Antibody variants against a CopC domain-containing protein

The target is a CopC domain-containing protein from an Actinomycetes bacterium: MRKLTSSLFIVLFAASSILETNWAAAHGQFVSSNPKANSVVAKVPKLVWVEFDGNLITIADKQTNFLTVKNSKGKELSDGEAFVSGARVSVNIKDRGANGKIKVSWRIVSEDGHPVSSYLTFTVRK

The starting Fv, with heavy (HC) and light (LC) chains each numbered sequentially: VH: QVQLVQSGAEVKKPGASVKVSCKAFGYTFTDYSTHWVRQAPGQGLEWVGWIIPDDGTTNYAQKFQGRVTMTRDTSISTAYMELSRLRSDDTAVYYCARGNELFDAMQIWGQGTMVTVSS VL: DIQMTQSPSSVSASVGDRVTIACRASESISSERNWYQQRPGKAPQLLIYAFDSLQSGVPSRFSGSGSGTDFTLTINSLQPEDFATYYCQQDLFPPYTFGGGTKLEIK

Predicted complex (target, then binder):
Amino acid sequence: MRKLTSSLFIVLFAASSILETNWAAAHGQFVSSNPKANSVVAKVPKLVWVEFDGNLITIADKQTNFLTVKNSKGKELSDGEAFVSGARVSVNIKDRGANGKIKVSWRIVSEDGHPVSSYLTFTVRK
Amino acid sequence: QVQLVQSGAEVKKPGASVKVSCKAFGYTFTDYSTHWVRQAPGQGLEWVGWIIPDDGTTNYAQKFQGRVTMTRDTSISTAYMELSRLRSDDTAVYYCARGNELFDAMQIWGQGTMVTVSS
Amino acid sequence: DIQMTQSPSSVSASVGDRVTIACRASESISSERNWYQQRPGKAPQLLIYAFDSLQSGVPSRFSGSGSGTDFTLTINSLQPEDFATYYCQQDLFPPYTFGGGTKLEIK
Repeated sequence: MRKLTSSLFIVLFAASSILETNWAAAHGQFVSSNPKANSVVAKVPKLVWVEFDGNLITIADKQTNFLTVKNSKGKELSDGEAFVSGARVSVNIKDRGANGKIKVSWRIVSEDGHPVSSYLTFTVRK
Repeated sequence: QVQLVQSGAEVKKPGASVKVSCKAFGYTFTDYSTHWVRQAPGQGLEWVGWIIPDDGTTNYAQKFQGRVTMTRDTSISTAYMELSRLRSDDTAVYYCARGNELFDAMQIWGQGTMVTVSS
Repeated sequence: DIQMTQSPSSVSASVGDRVTIACRASESISSERNWYQQRPGKAPQLLIYAFDSLQSGVPSRFSGSGSGTDFTLTINSLQPEDFATYYCQQDLFPPYTFGGGTKLEIK
């Protein structure tokens, strides 16, 4: 019952997402991350994650939530697809030796069916 | 002094290929993304794709997937875009552009290369 | 793909006017929204990146604002050199789509 209602709302809500007036006020809002936004760390952690104010929608055999981690040259540092646990999207890091400013970008779909995209940065200073 | 200089205009027949070059001056070519954007006469801007010169990785807009190839030669700080199986609706000015550091906003633009595909 | 819907497609205005150009993304995007100016026969030039950050050398009469799916470019006290076509763009996730453009013409 809940899955059928959620699937129907995803279809209808995705069609209405262009009517949202405020991405910061609605759903899928940033709560916390590792590394913390705007922080300075000694190296990129083995796992980069971002936590949101509500659970994320997952669909079997389909990637619906994305998390990318890039260095200042635009190189992707992650290893494999992002994965979701509840309200958290995570990705493993293959290149932990990167230095300088790092951009973490996401496109996530909260349980209300709205896709939300944003980013944060942190700095690696050895 | 920071600039991108593109190869000259091209006229092609339908079915041919074109390769446009984009040479970087005044900055470290491998430190920034390089984008390609086209503009048909009287029309808006259309993003074609990017290349990361440091490692050669690319990302193409879906409509060009299978027809576009972006490459670079880091020894001469030059990016290339090749578009194959040309059609009349590929007639456009093709721009290369450099993204800014952590935001792929296109901060530096080449002068553009007119590619005309006529039957 | 994230579509960018730009309005109006054209606007006529006089020197000294205040002009607002709107852009709507097909899904919510935080700050990865840019504005470009293109004069006839020239390459585009970056005006605003990250929705409200002025590119170096851009006059302060240009400003960006917005939230969620909706954002705007505002030109205060329009000058003769501002008559051009303006494009919005998102650059968070590829493809880095542009709006259809707004042609600003002198009245």

All structures and binding effects here are model predictions, and experiments might show something different.

The first variant is HC D54->Y/LC E27->K. HC D54 lies against target K73, while LC E27 forms a salt bridge with target R107 and touches P115. The pair is predicted to bind worse, so the starting Fv remains the working design. No reliable pose emerges. A lysine facing R107 could be repelled, but either mutation may be responsible.

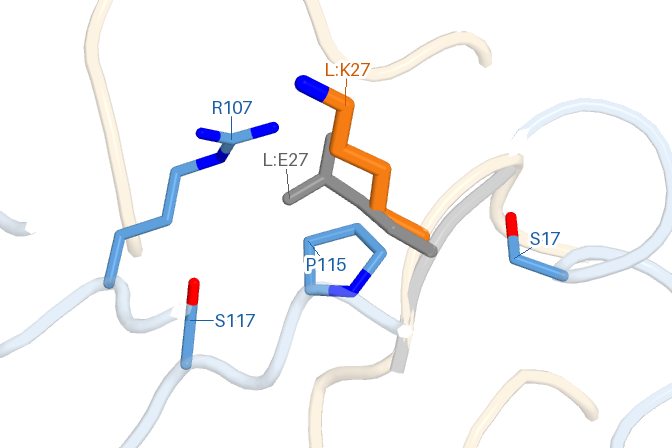
LC E27->K on the earlier pose near target R107, P115 and S117, with the old side chain gray, the new one orange and target residues blue. In every panel, a dashed line is a polar contact in that particular model; some don't hold up in repeat predictions, and the text doesn't count them.

LC L92->F changes a CDR-L3 leucine that rests on the target strand at S117, S118 and Y119. Predicted affinity falls, and leucine stays. The model cannot place this variant with confidence; the rigid ring may be too bulky for the space.

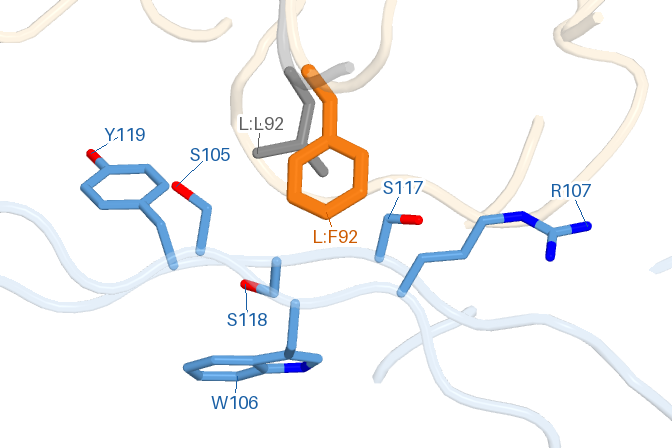
LC L92->F on the earlier pose, beside target S105 to R107 and S117 to Y119.

In HC I52->L/N100->A, the CDR-H2 isoleucine touches target G74, and the CDR-H3 asparagine has no lasting contact. The modelled interface improves, making this the working design. In a shifted pose, HC L52 reaches target K75 as well as G74, and HC D54 gains a salt bridge with K73. LC S28 loses its backbone hydrogen bond to target S117, and LC L92 its contact with S118. Leucine may fit the target loop better, though its effect cannot be separated from the alanine's.

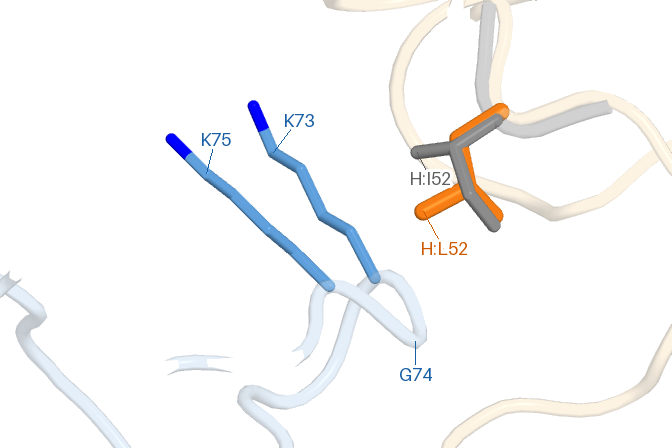
HC I52->L near target K73, G74 and K75, with the old binder laid onto the new pose.

HC D31->Y replaces the CDR-H1 aspartate that forms a salt bridge with target K73. Predicted affinity falls sharply, and the mutation is dropped. There is no dependable pose to inspect, but losing the charge pair is a likely cause.

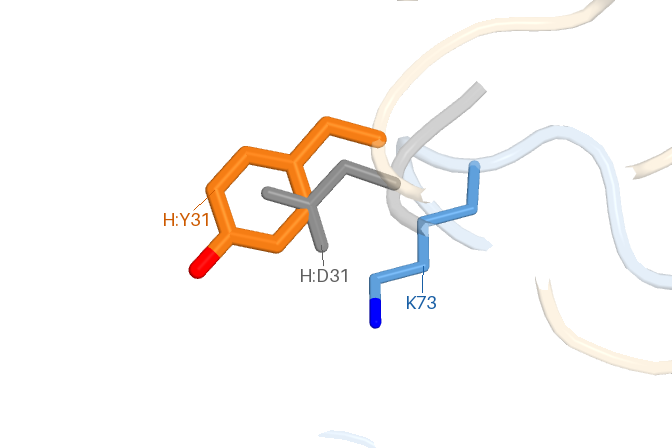
HC D31->Y beside target K73.

LC S30->I/E32->R alters CDR-L1, where the serine hydrogen-bonds to target S118 and the backbone of S117, and the glutamate pairs with target K103. This variant is predicted to bind far worse and is set aside. Its pose is uncertain. Isoleucine removes a hydroxyl and arginine brings positive charge toward a lysine, so either could disrupt this patch.

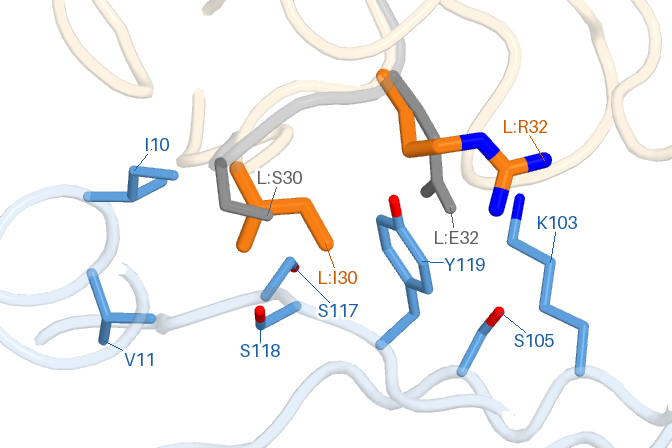
LC S30->I/E32->R on the earlier pose, with target residues including K103, S117, S118 and Y119.

HC D31->R reverses the charge of the CDR-H1 partner of target K73. The modelled interface deteriorates severely, and the aspartate is kept. Again the binder finds no convincing pose. Repulsion may contribute, but neutral tyrosine also does badly, which suggests that the acid itself matters.

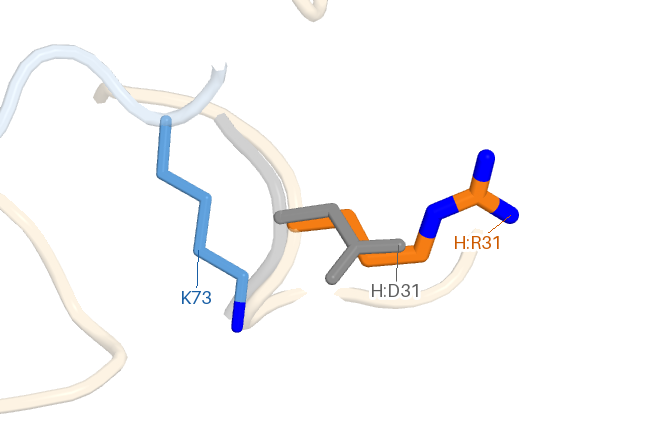
HC D31->R on the earlier pose, near target K73.

HC A105->Y enlarges a CDR-H3 residue that has no stable contact with the target. Predicted affinity rises, and the mutation joins the working design. The tyrosine makes no stable contact either, but the pose moves. LC S28 regains its backbone bond to target S117, LC L92 returns to S118, and LC F93 reaches S117. Meanwhile HC L52 leaves target K75, and HC L102 loses a backbone hydrogen bond with K103. The benefit seems indirect, perhaps from better seating of the LC along the target strand.

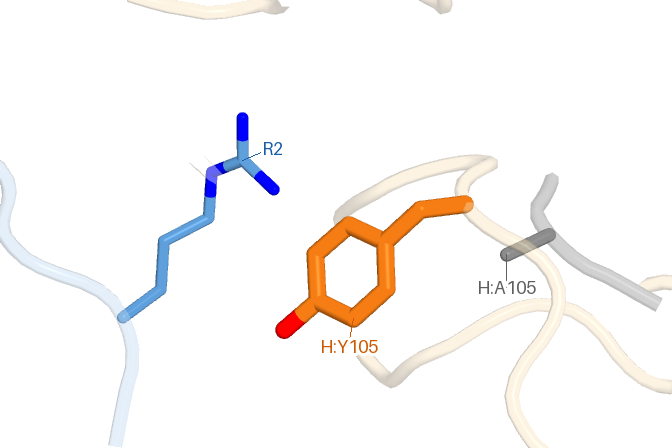
HC A105->Y with target R2.

LC E27->D shortens the CDR-L1 acid that meets target R107 and P115. Predicted affinity is essentially unchanged, so glutamate stays. Aspartate keeps both partners and adds a hydrogen bond to target S117, while LC F93 loses its S117 contact as the pose shifts. Charge appears to matter more than length here.

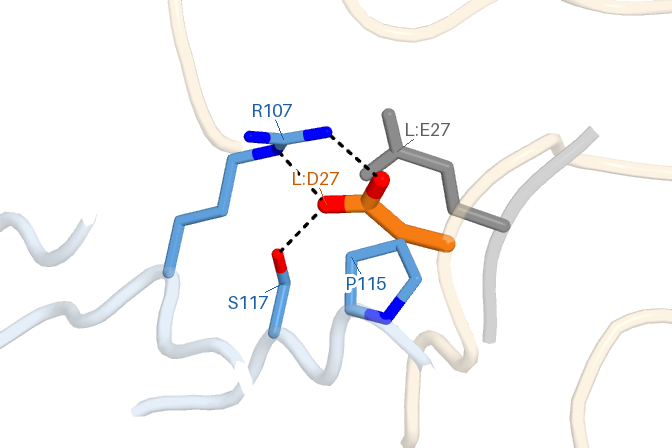
LC E27->D among target R107, P115 and S117.

With HC L52->H, a polar ring replaces the leucine lying on target G74. The variant is predicted to bind worse and is not kept. Histidine still touches G74 and hydrogen-bonds to the backbone of target K73 and G74. HC D104 also gains a salt bridge with target K70, and LC E27 leans against R107. However, HC D54 loses both its packing and its salt bridge with K73, a loss that may outweigh the gains.

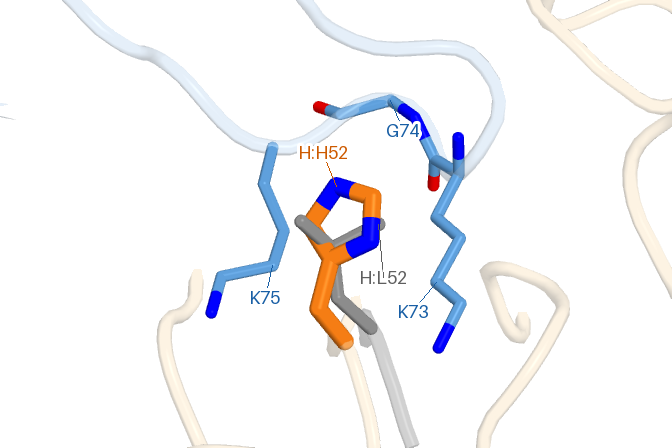
HC L52->H beside target K73, G74 and K75.

LC F93->Y adds a hydroxyl to the CDR-L3 ring that contacts target S105, W106, R107 and S117. The modelled interface deteriorates, and phenylalanine is retained. In the altered pose, tyrosine touches only R107. LC E27 gains packing against that arginine, but LC E32 loses its salt bridge to target K103 and LC L92 leaves S118. Accommodating the hydroxyl probably displaces the ring and its neighbors.

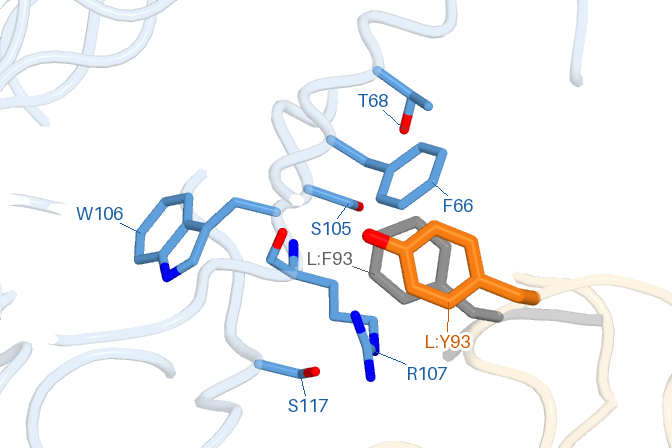
LC F93->Y with target F66, T68, S105 to R107 and S117.

LC L92->I moves the branch point of a side chain that now touches target S117 and S118. This variant is predicted to bind better and becomes the working design. Isoleucine holds both contacts and adds target Y119. Together with the phenylalanine result, this suggests that the site rewards a well-fitting aliphatic shape over added bulk.

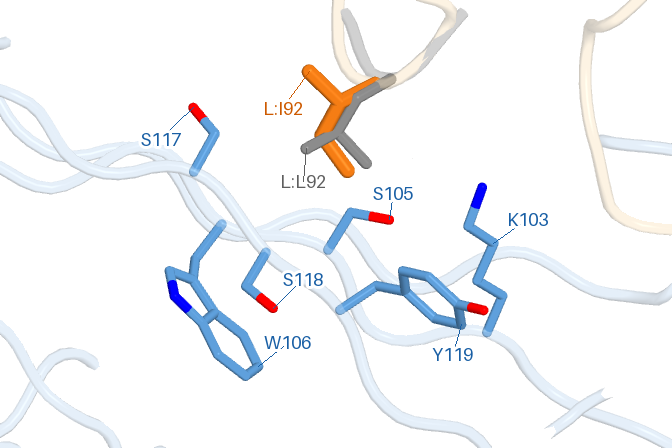
LC L92->I near target K103, S105, W106 and S117 to Y119.

HC T30->D places an acid at a CDR-H1 position that only grazes target K73. Predicted affinity holds about level, and threonine remains. The aspartate is just as peripheral, although HC L102 picks up a contact with target I102. An extra charge seems to offer little when it forms no salt bridge.

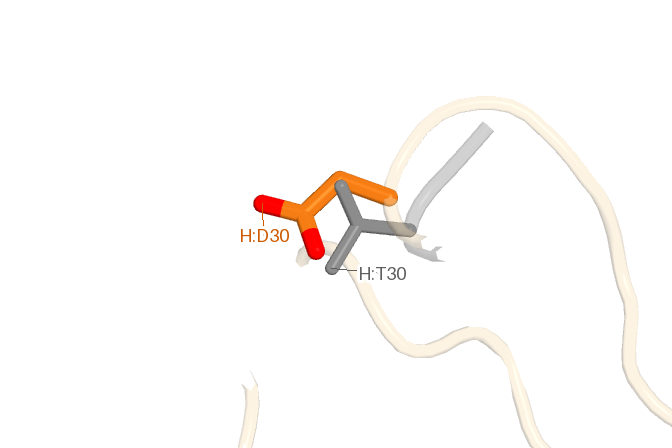
HC T30->D, with no target residue close enough to draw.

HC T57->S/HC D104->N/LC F51->A changes residues in CDR-H2, CDR-H3 and CDR-L2, none in sustained contact with the target. The modelled interface improves, and all three mutations are carried forward. The new side chains also lack lasting contacts, while HC E101 settles against target S72. The contacts do little to explain the gain, and no single mutation can be credited.

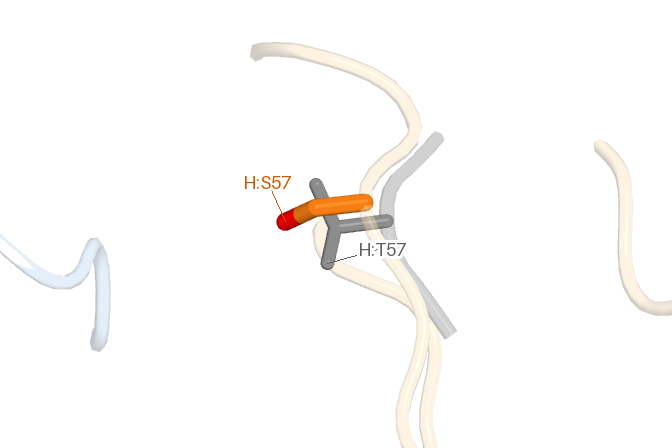
HC T57->S, with no target residue within drawing range.

HC E101->D/L102->I changes neighboring CDR-H3 residues that both touch target S72. The leucine also lies against target K101 and makes backbone hydrogen bonds with S72 and K103. Predicted affinity falls, leaving the working design as it is. HC D101 only brushes S72, and HC I102 contacts target S72 and K101 to K103 but lacks those hydrogen bonds. The shorter acid, a backbone constrained by isoleucine's branching, or both could account for the decline.

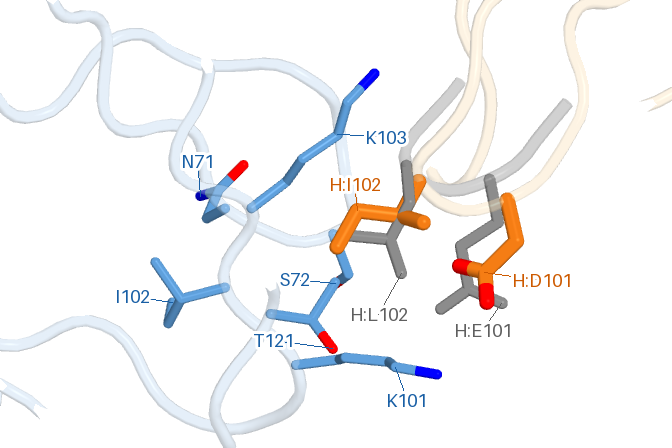
HC E101->D/L102->I near target N71, S72, K101 to K103 and T121.

HC F103->S removes a CDR-H3 ring that sits against target K103 and Y119. The variant is predicted to bind much worse and is discarded. Serine hydrogen-bonds to K103 but gives up the packing on both residues, and that polar contact is apparently a poor substitute for a broad nonpolar surface.

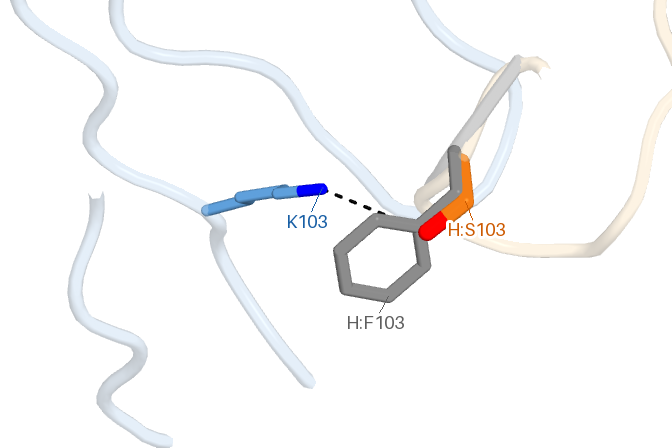
HC F103->S beside target K103, with the old binder laid onto the new pose.

The best design overall carries HC I52->L/T57->S/N100->A/D104->N/A105->Y and LC F51->A/L92->I. It is predicted to bind far better than the starting Fv, with moderate confidence in the modelled interface.

Its sequence is: VH: QVQLVQSGAEVKKPGASVKVSCKAFGYTFTDYSTHWVRQAPGQGLEWVGWILPDDGSTNYAQKFQGRVTMTRDTSISTAYMELSRLRSDDTAVYYCARGAELFNYMQIWGQGTMVTVSS VL: DIQMTQSPSSVSASVGDRVTIACRASESISSERNWYQQRPGKAPQLLIYAADSLQSGVPSRFSGSGSGTDFTLTINSLQPEDFATYYCQQDIFPPYTFGGGTKLEIK

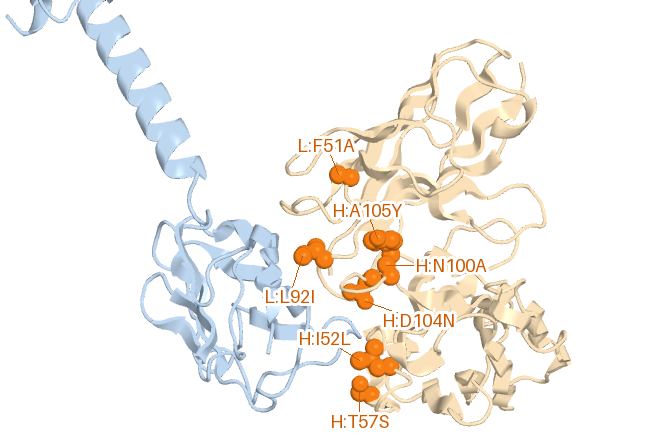
The whole final complex, with the target pale blue, the binder pale orange and side chains that differ from the start as orange spheres.

The predictions favor acids facing this target's basic residues: HC D31 and D54 at K73, LC E32 at K103, and either glutamate or aspartate at LC 27 facing R107. Along the target strand from S117 to Y119, the best design keeps small polar residues, with LC S28 and S30 pairing backbone to backbone with S117 and LC S31 hydrogen-bonding to Y119.

For packing, they favor isoleucine at LC 92 and phenylalanine at both LC 93 and HC 103. Against the target loop from S72 to K75, they favor HC L52, E101 and L102, although that evidence comes partly from paired mutations. Positions without direct contact, such as HC 105, can also raise predicted affinity. The changes to avoid are removing or reversing the paired acids, putting a ring at LC 92 or histidine at HC 52, adding a hydroxyl to LC F93, and trading the ring of HC F103 for a small polar side chain.